The target is translation initiation factor IF-1.

Target sequence: MSQNKDLERTGIVVESLPNIMFRVKLEPVSGQEEGEEILTYLSGKMRLHRIRVLVGDKVLLELEPYGGKARIIKRL

Starting nanobody, numbered sequentially along the chain: QVQLQESGGGLVAAGGSLRLSCAASGNTKNVNAYGWYRQAPGKERELVASIFLKTITRYADSVKGRFTISRDNAKNTVYLAMASLKPEDTAVYYCAAVVPVVSASGSGGPSQEQYWGQGTQVTVSS

In silico complex, binder last:
């Protein structure tokens, strides 16, 4: 079953927030001068494996546009 | 704590165009997505268009090809450009902002809060 790669993004963590949320500055997409910032949360799998994410880390995000959500699924 | 104010509604003849605006203020850094909804008399509120970031858009089938959602981050404003308007588009149009939240308990997955404007009337005459 294929995934929609248009819903994956990479970015740099710029702020750590309460409740395992992080603000991430996305890498710019074609046609943008600067990346947008977005609120994200750690995936359940990363929480289960106790993966720590810090300001400055590069991360892979999975977007869920219908719910306005962005999930960190991997530390790069 | 996001405040939304719609404008741009009014009376327009069928086939005409309008552009709605939604000015956002308050803690807008936390808003991941905006949407336009509409509610005609006696009907449920329905999604018309949504925009996630600046680039991921979704439209109801009834408006595809006629309506365009866009966002101006410098002005904290979301637009709905409406063209080829039909009497069936008559409704109160609402702007909504979506902010993701995770409860302090952390036991559930994330949820969301939605903030709403007061609405602007669009009336399309035949």
């Amino acid at each position: 079953m294929s995934q929609n790669k248009d819903l994956e993004r990479t970015g740099i963590v710029v702020e750590s927030l309460p409740n395992i949320m992080f603000r991430v500055k996305l890498e710019p997409v074609s046609g943008q001068e600067e990346g947008e910032e977005i609120l994200t949360y750690l995936s359940g799998k990363m929480r289960l494996h106790r993966i720590r994410v810090l300001v400055g880390d590069k991360v892979l995000l999975e977007l869920e546009p219908y719910g306005g959500k962005a999930r960190i699924i991997k530390r790069l | 704590q996001v405040q939304l104010q719609e404008s741009g509604g009014g009376l327009v003849a069928a086939g005409g165009s309008l552009r709605l605006s939604c000015a956002a203020s308050g803690n807008t850094k936390n808003v991941n997505a905006y949407g336009w909804y509409r509610q005609a008399p006696g009907k449920e509120r329905e999604l018309v268009a949504s925009i996630f970031l600046k680039t991921i858009t979704r439209y109801a089938d009834s408006v595809k090809g006629r309506f365009t959602i866009s966002r101006d981050n410098a002005k904290n404003t979301v637009y709905l450009a409406m063209a080829s308007l039909k009497p069936e588009d008559t409704a109160v149009y609402y702007c909504a902002a979506v902010v993701p939240v995770v409860s302090a308990s952390g036991s559930g997955g994330p949820s969301q809060e939605q903030y709403w404007g007061q609405g602007t009337q669009v009336t399309v005459s035949s």

Every structure and outcome here is computed, and none has been measured in an experiment.

Is binding to the target lower or higher after Lys54→Ser in the nanobody? Higher, in the prediction. Lys54, in CDR2, rests against the target's loop residue Glu36 and makes a backbone hydrogen bond to it. Serine keeps that bond and adds one through its hydroxyl, which suggests that a short donor suits this spot better than a long, flexible cation. The variant becomes the template, the best design so far, on which the next step builds.

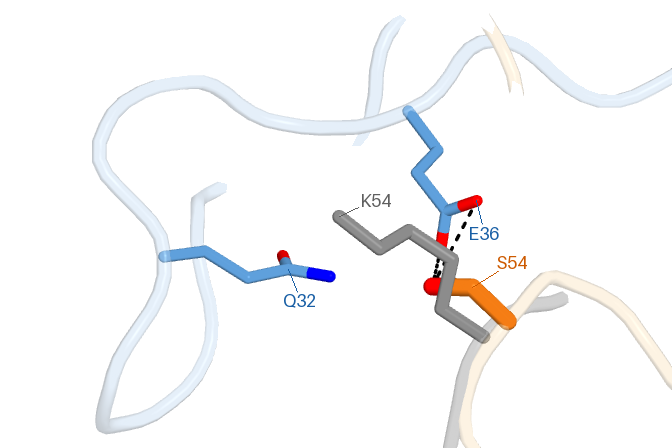
Lys54→Ser beside target Gln32 and Glu36, with the old side chain gray, the new one orange and target residues blue. In every panel, a dashed line is a polar contact in that particular model; only those that persist from model to model count as bonds in the text.

Is it true that the Lys29→Arg/Ala33→Leu variant and the template bind about equally? No, the variant is predicted to bind better. In CDR1, Arg29 still lies against target Arg23, despite their like charges, and now forms salt bridges with target Glu15 and Glu37. Leu33 settles onto target Gly68, which alanine only grazes. Charge pairing and a closer fit may both help, although binder Leu53 and Val102 give up some contacts. Both changes enter the template.

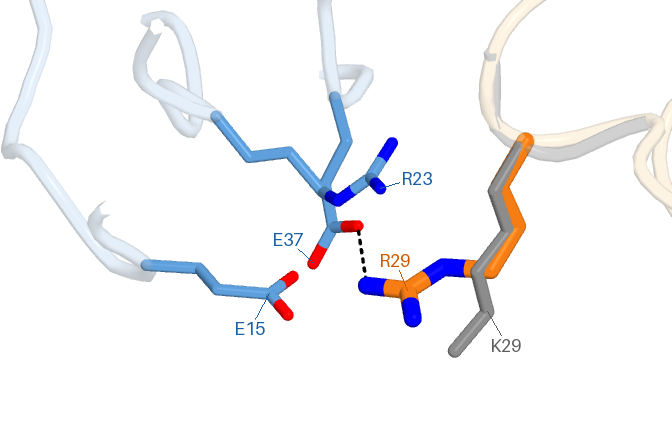
Lys29→Arg with target Glu15, Arg23 and Glu37.

How does the Asn30→Arg/Leu33→Tyr variant bind compared with the template? Far more weakly, as modelled. Arg30 stays against target Leu39 but loses asparagine's hydrogen bond to target Arg23, for which another arginine is a poor partner. Tyr33 touches target Gly68 as leucine does. Elsewhere in CDR1, Arg29 loses its salt bridge to target Glu15 and Asn32 no longer packs against Gly68, so the bulkier pair may unsettle the loop. Neither change is kept.

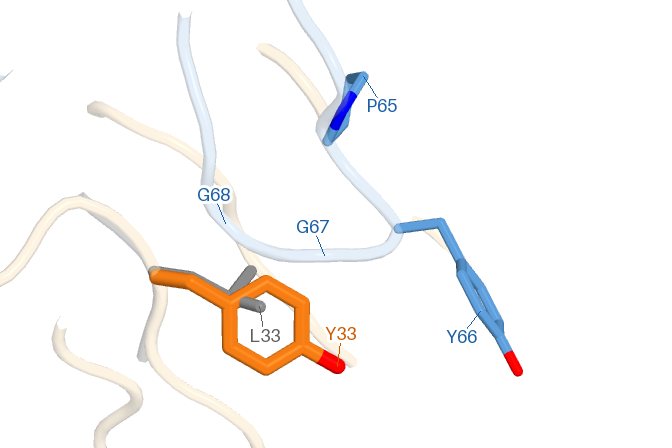
Leu33→Tyr beside the target stretch from Pro65 to Gly68.

If Ser54→Val were the only difference from the template, would binding remain the same? No, it is predicted to decrease. Valine preserves the backbone hydrogen bond to target Glu36 and leans against that residue, but it has no hydroxyl to offer the carboxylate. Nonpolar contact seems a poor substitute, and serine stays.

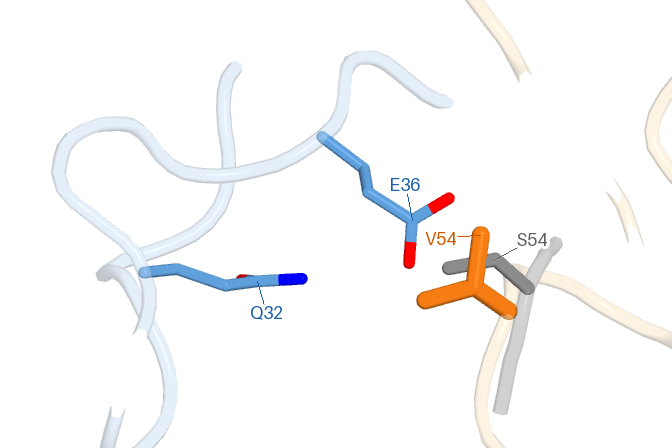
Ser54→Val near target Gln32 and Glu36.

Would Phe52→Trp/Arg58→Met make the nanobody worse at binding or better? Much worse, by the computation. In CDR2, Phe52 nestles among target Ile38, Leu63, Pro65, Gly68 and Lys69. The larger tryptophan trades Ile38 and Pro65 for Glu64 and Ala70, and binder Asn32 also loses Ile38. Met58 keeps arginine's contact with target Tyr66 and adds Pro65. A ring too big for its site is a plausible cause, though the paired changes leave the blame uncertain. The template stands.

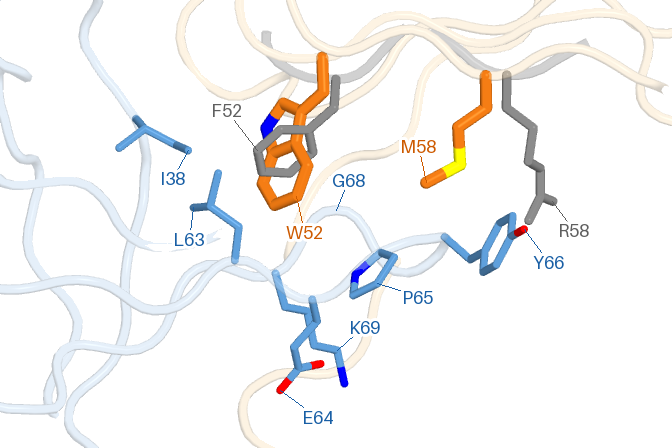
Phe52→Trp/Arg58→Met among target residues including Ile38, Leu63, Pro65 and Tyr66.

Is binding lower or higher after Ser54→Asn/Gly106→Asn? Predicted binding is lower. Asn54 holds target Glu36 by the backbone hydrogen bond alone. In CDR3, Gly106 has a backbone hydrogen bond to target Arg47, which Asn106 hardly reaches, perhaps because the loop relies on glycine's flexibility. A new backbone bond from binder Gly108 to target Tyr41 apparently falls short of compensating, and both changes are dropped.

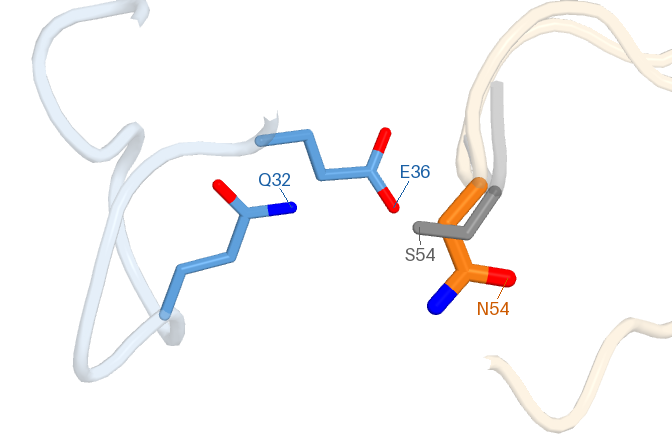
Ser54→Asn with target Gln32 and Glu36.

Is it true that the Leu33→Arg/Gly108→Asn variant binds about as well as the template? No, it is expected to bind worse. Arg33 retains leucine's contact with target Gly68 and reaches Tyr66, while position 108 in CDR3 goes from brushing target Tyr41 to brushing Lys69. These local contacts do not explain the decline, though elsewhere binder Pro100 parts from target Met21 and binder Gln112 from target Gly67. The template is unchanged.

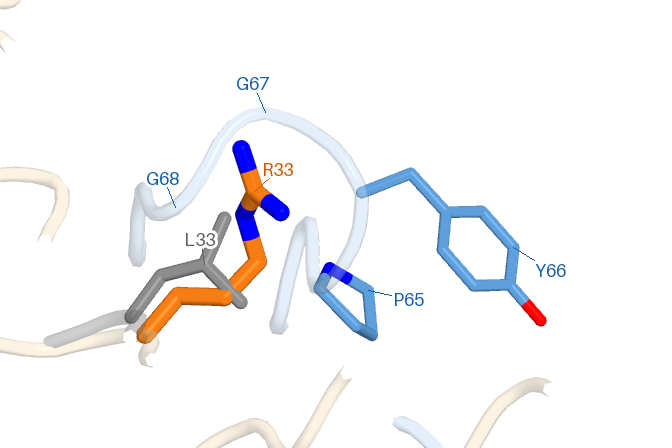
Leu33→Arg with target Pro65, Tyr66, Gly67 and Gly68.

How does the Thr55→Arg/Ile56→Leu variant compare with the template? It binds more weakly in the prediction. Thr55, in CDR2, only skims target Gln32 and Glu36. Arginine extends to target Val29 but brings its positive charge near target Arg9. Leu56 meets target Pro65 just as isoleucine does, so repulsion is a likely explanation, although it is not tested alone. Neither change carries forward.

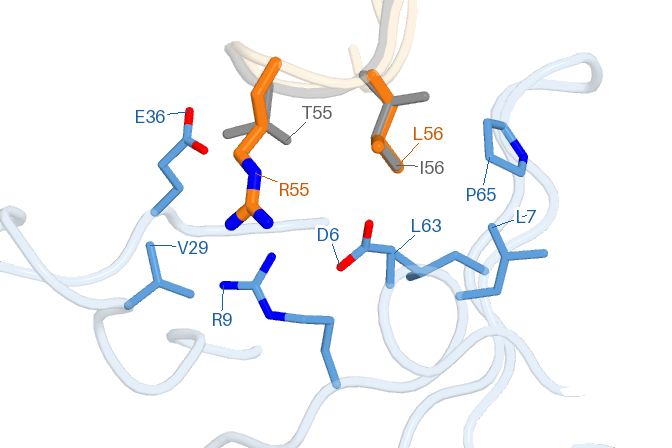
Thr55→Arg/Ile56→Leu with target residues including Arg9, Val29, Glu36 and Pro65.

If Arg58→Leu/Gly109→Asn were all that differed from the template, would binding remain the same? Yes, predicted binding is about the same. Leucine lies against target Tyr66 as arginine does, suggesting that position 58 supplies packing surface more than charge. Position 109 in CDR3 makes only glancing contact with target Tyr41 either way. With nothing gained, the template is retained.

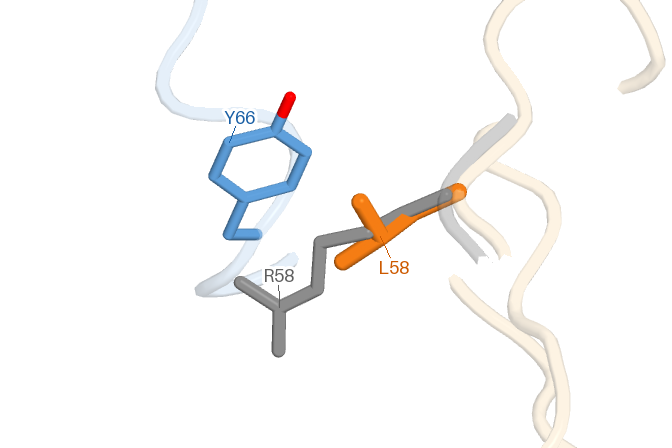
Arg58→Leu beside target Tyr66.

Would Ser54→Asn on its own make binding worse or better? Worse, as computed. The backbone hydrogen bond to target Glu36 survives and the side-chain bond again disappears, so this change is costly even with binder Gly106 intact. Asparagine can donate hydrogen bonds, but its amide probably lacks the reach and angle that suit this site. Ser54 remains.

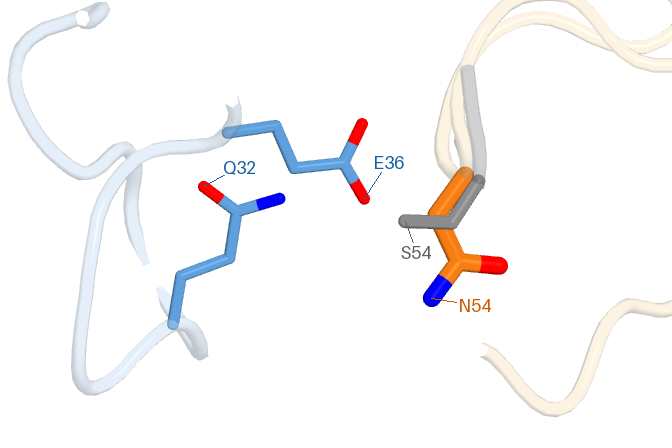
Ser54→Asn as a single change, near target Gln32 and Glu36.

Is binding lower or higher after Asn32→Arg? Far lower, according to the prediction. Asn32, in CDR1, fits against target Ile38 and Gly68 and hydrogen bonds to the backbone of Leu39 and Gly68, tying into both strands. Arginine keeps only the packing against Gly68, and binder Phe52 and Pro110 lose interactions with target Lys69. The site seems to need a compact amide, which can both donate and accept hydrogen bonds. The change is discarded.

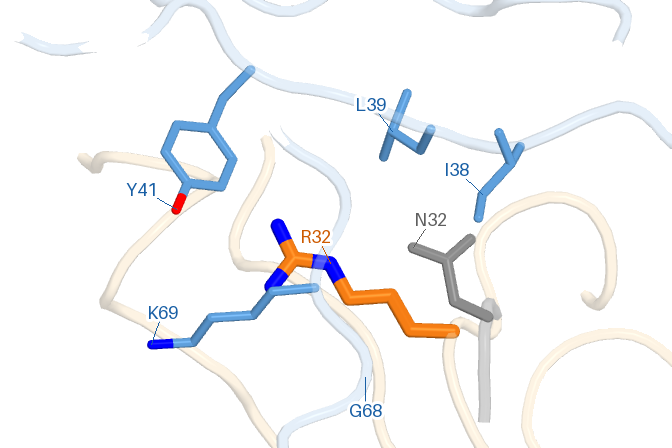
Asn32→Arg among target Ile38, Leu39, Tyr41, Gly68 and Lys69.

Is it true that the Ser54→Ile variant and the template bind about equally? No, the variant is modelled as binding worse. Like valine, isoleucine keeps the backbone bond to target Glu36 and replaces the hydroxyl's bond with simple packing. Binder Leu53 gains contact with target Leu26 and Glu36, but that appears not to repay the loss. The template keeps serine.

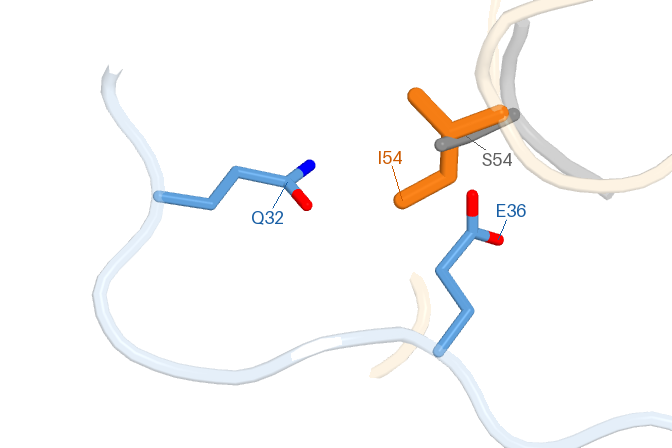
Ser54→Ile beside target Gln32 and Glu36.

How does the Ser54→Trp variant bind compared with the template? More weakly, by the computation. Tryptophan keeps just the backbone bond to target Glu36, and the binder's framework residue Asn73 loses its own hydrogen bond to that glutamate. The bulky ring may disturb the neighboring polar contacts as well as removing the hydroxyl. It is not adopted.

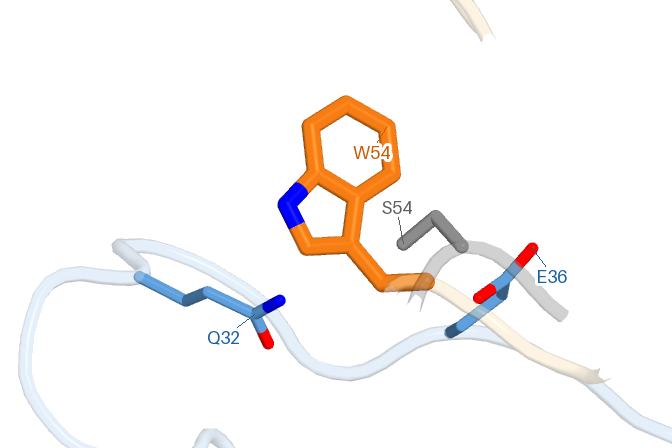
Ser54→Trp with target Gln32 and Glu36.

If the template changed only by Pro100→Val/Ser103→Ala, would binding remain the same? No, it is expected to increase. In CDR3, Pro100 sits against target Met21 and Leu39, whereas valine meets Lys69. Ala103 lightly touches target Asn19, where serine has no consistent partner. Binder Leu33, Leu53 and Gln112 also gain contacts with target Gly67, Glu36 and Lys69, respectively. Removing proline's rigid ring may let the nanobody seat itself better, but neither change can take sole credit. Both join the template.

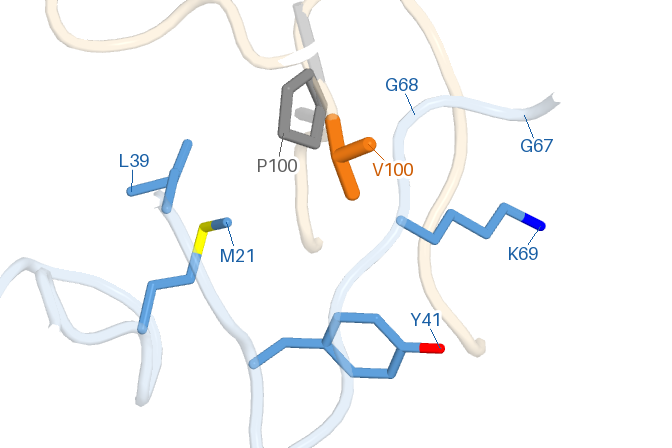
Pro100→Val with target residues including Met21, Leu39, Tyr41 and Lys69.

Would Gly109→Trp/Pro110→Leu make binding worse or better? Far worse, in the prediction. Gly109 has no lasting contact in this template, and tryptophan there reaches target Gly67 and Gly68. Leu110 keeps proline's contact with target Tyr41 but loses Lys69. The nanobody shifts on the target, and its Ser54 loses the backbone bond to target Glu36. Glycine and proline strongly influence backbone shape, so replacing both may remodel CDR3. The template stays as it is.

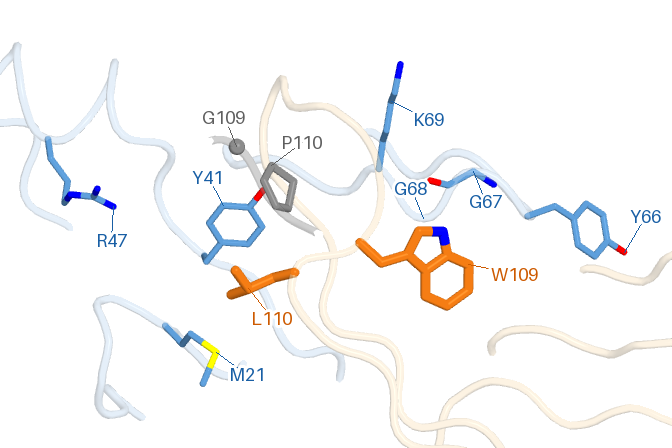
Gly109→Trp/Pro110→Leu with target residues including Tyr41, Gly67, Gly68 and Lys69.

Is binding lower or higher after Arg58→Asp? Much lower, as predicted. Arg58 lies against target Tyr66, but the variant cannot be placed reliably on the target, so its contacts are unknown. Since leucine is tolerated here in an earlier pair, losing the positive charge is unlikely to be the whole cause. A short, negatively charged side chain may be a poor partner for the aromatic ring. Arginine is kept.

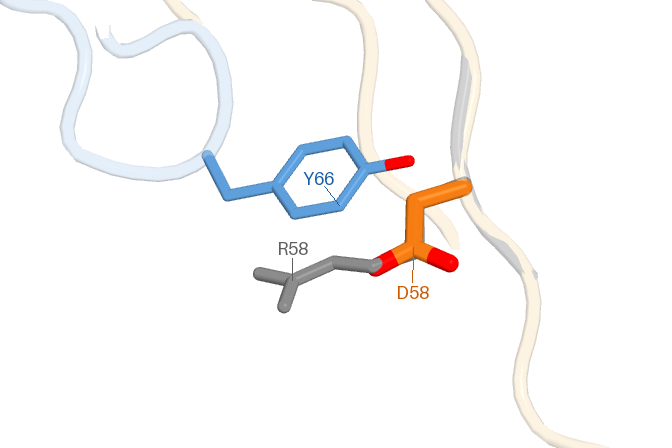
Arg58→Asp beside target Tyr66, with the variant laid onto the template's pose.

The best design overall carries Lys29→Arg/Ala33→Leu/Lys54→Ser/Pro100→Val/Ser103→Ala. It is predicted to bind far better than the starting nanobody, and its interface is modelled with confidence.

Final sequence: QVQLQESGGGLVAAGGSLRLSCAASGNTRNVNLYGWYRQAPGKERELVASIFLSTITRYADSVKGRFTISRDNAKNTVYLAMASLKPEDTAVYYCAAVVVVVAASGSGGPSQEQYWGQGTQVTVSS

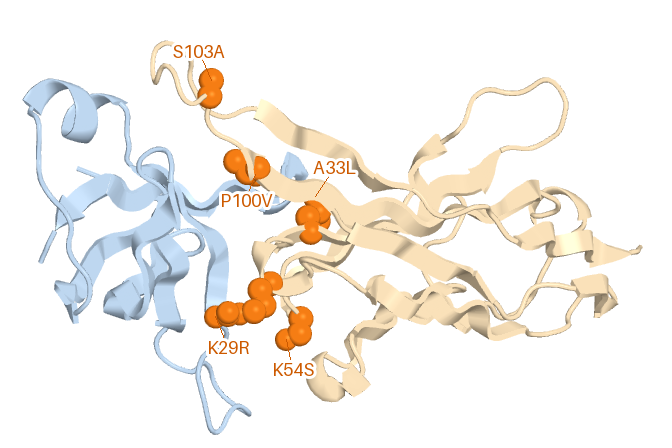
The final complex, with the target pale blue, the nanobody pale orange and the side chains that differ from the start as orange spheres.

Against this target, the predictions favor compact polar side chains where hydrogen bonds need precise placement. Binder Asn32 engages the target backbone at Leu39 and Gly68, and binder Ser54 bonds to target Glu36, outperforming lysine, valine, asparagine, isoleucine and tryptophan. On the evidence of paired changes, they also favor a CDR1 with Arg29 reaching target Glu15 and Glu37, Asn30 bonding to target Arg23, and Leu33 covering target Gly67 and Gly68.

For packing, the favored CDR2 keeps Phe52 against target Ile38, Leu63 and Pro65, with Ile56 also on Pro65 and a side chain with ample hydrocarbon surface, arginine or probably leucine, at 58 against target Tyr66. The favored CDR3 has Val100 together with Ala103, and keeps Pro110 against target Tyr41 and Lys69.

The clearest things to avoid are arginine at binder position 32, aspartate at 58 and the loss of serine at 54. Paired changes also warn against enlarging Phe52, placing arginine at 30 or 55 near the target's own arginines, and putting bulky residues in place of Gly109 and Pro110.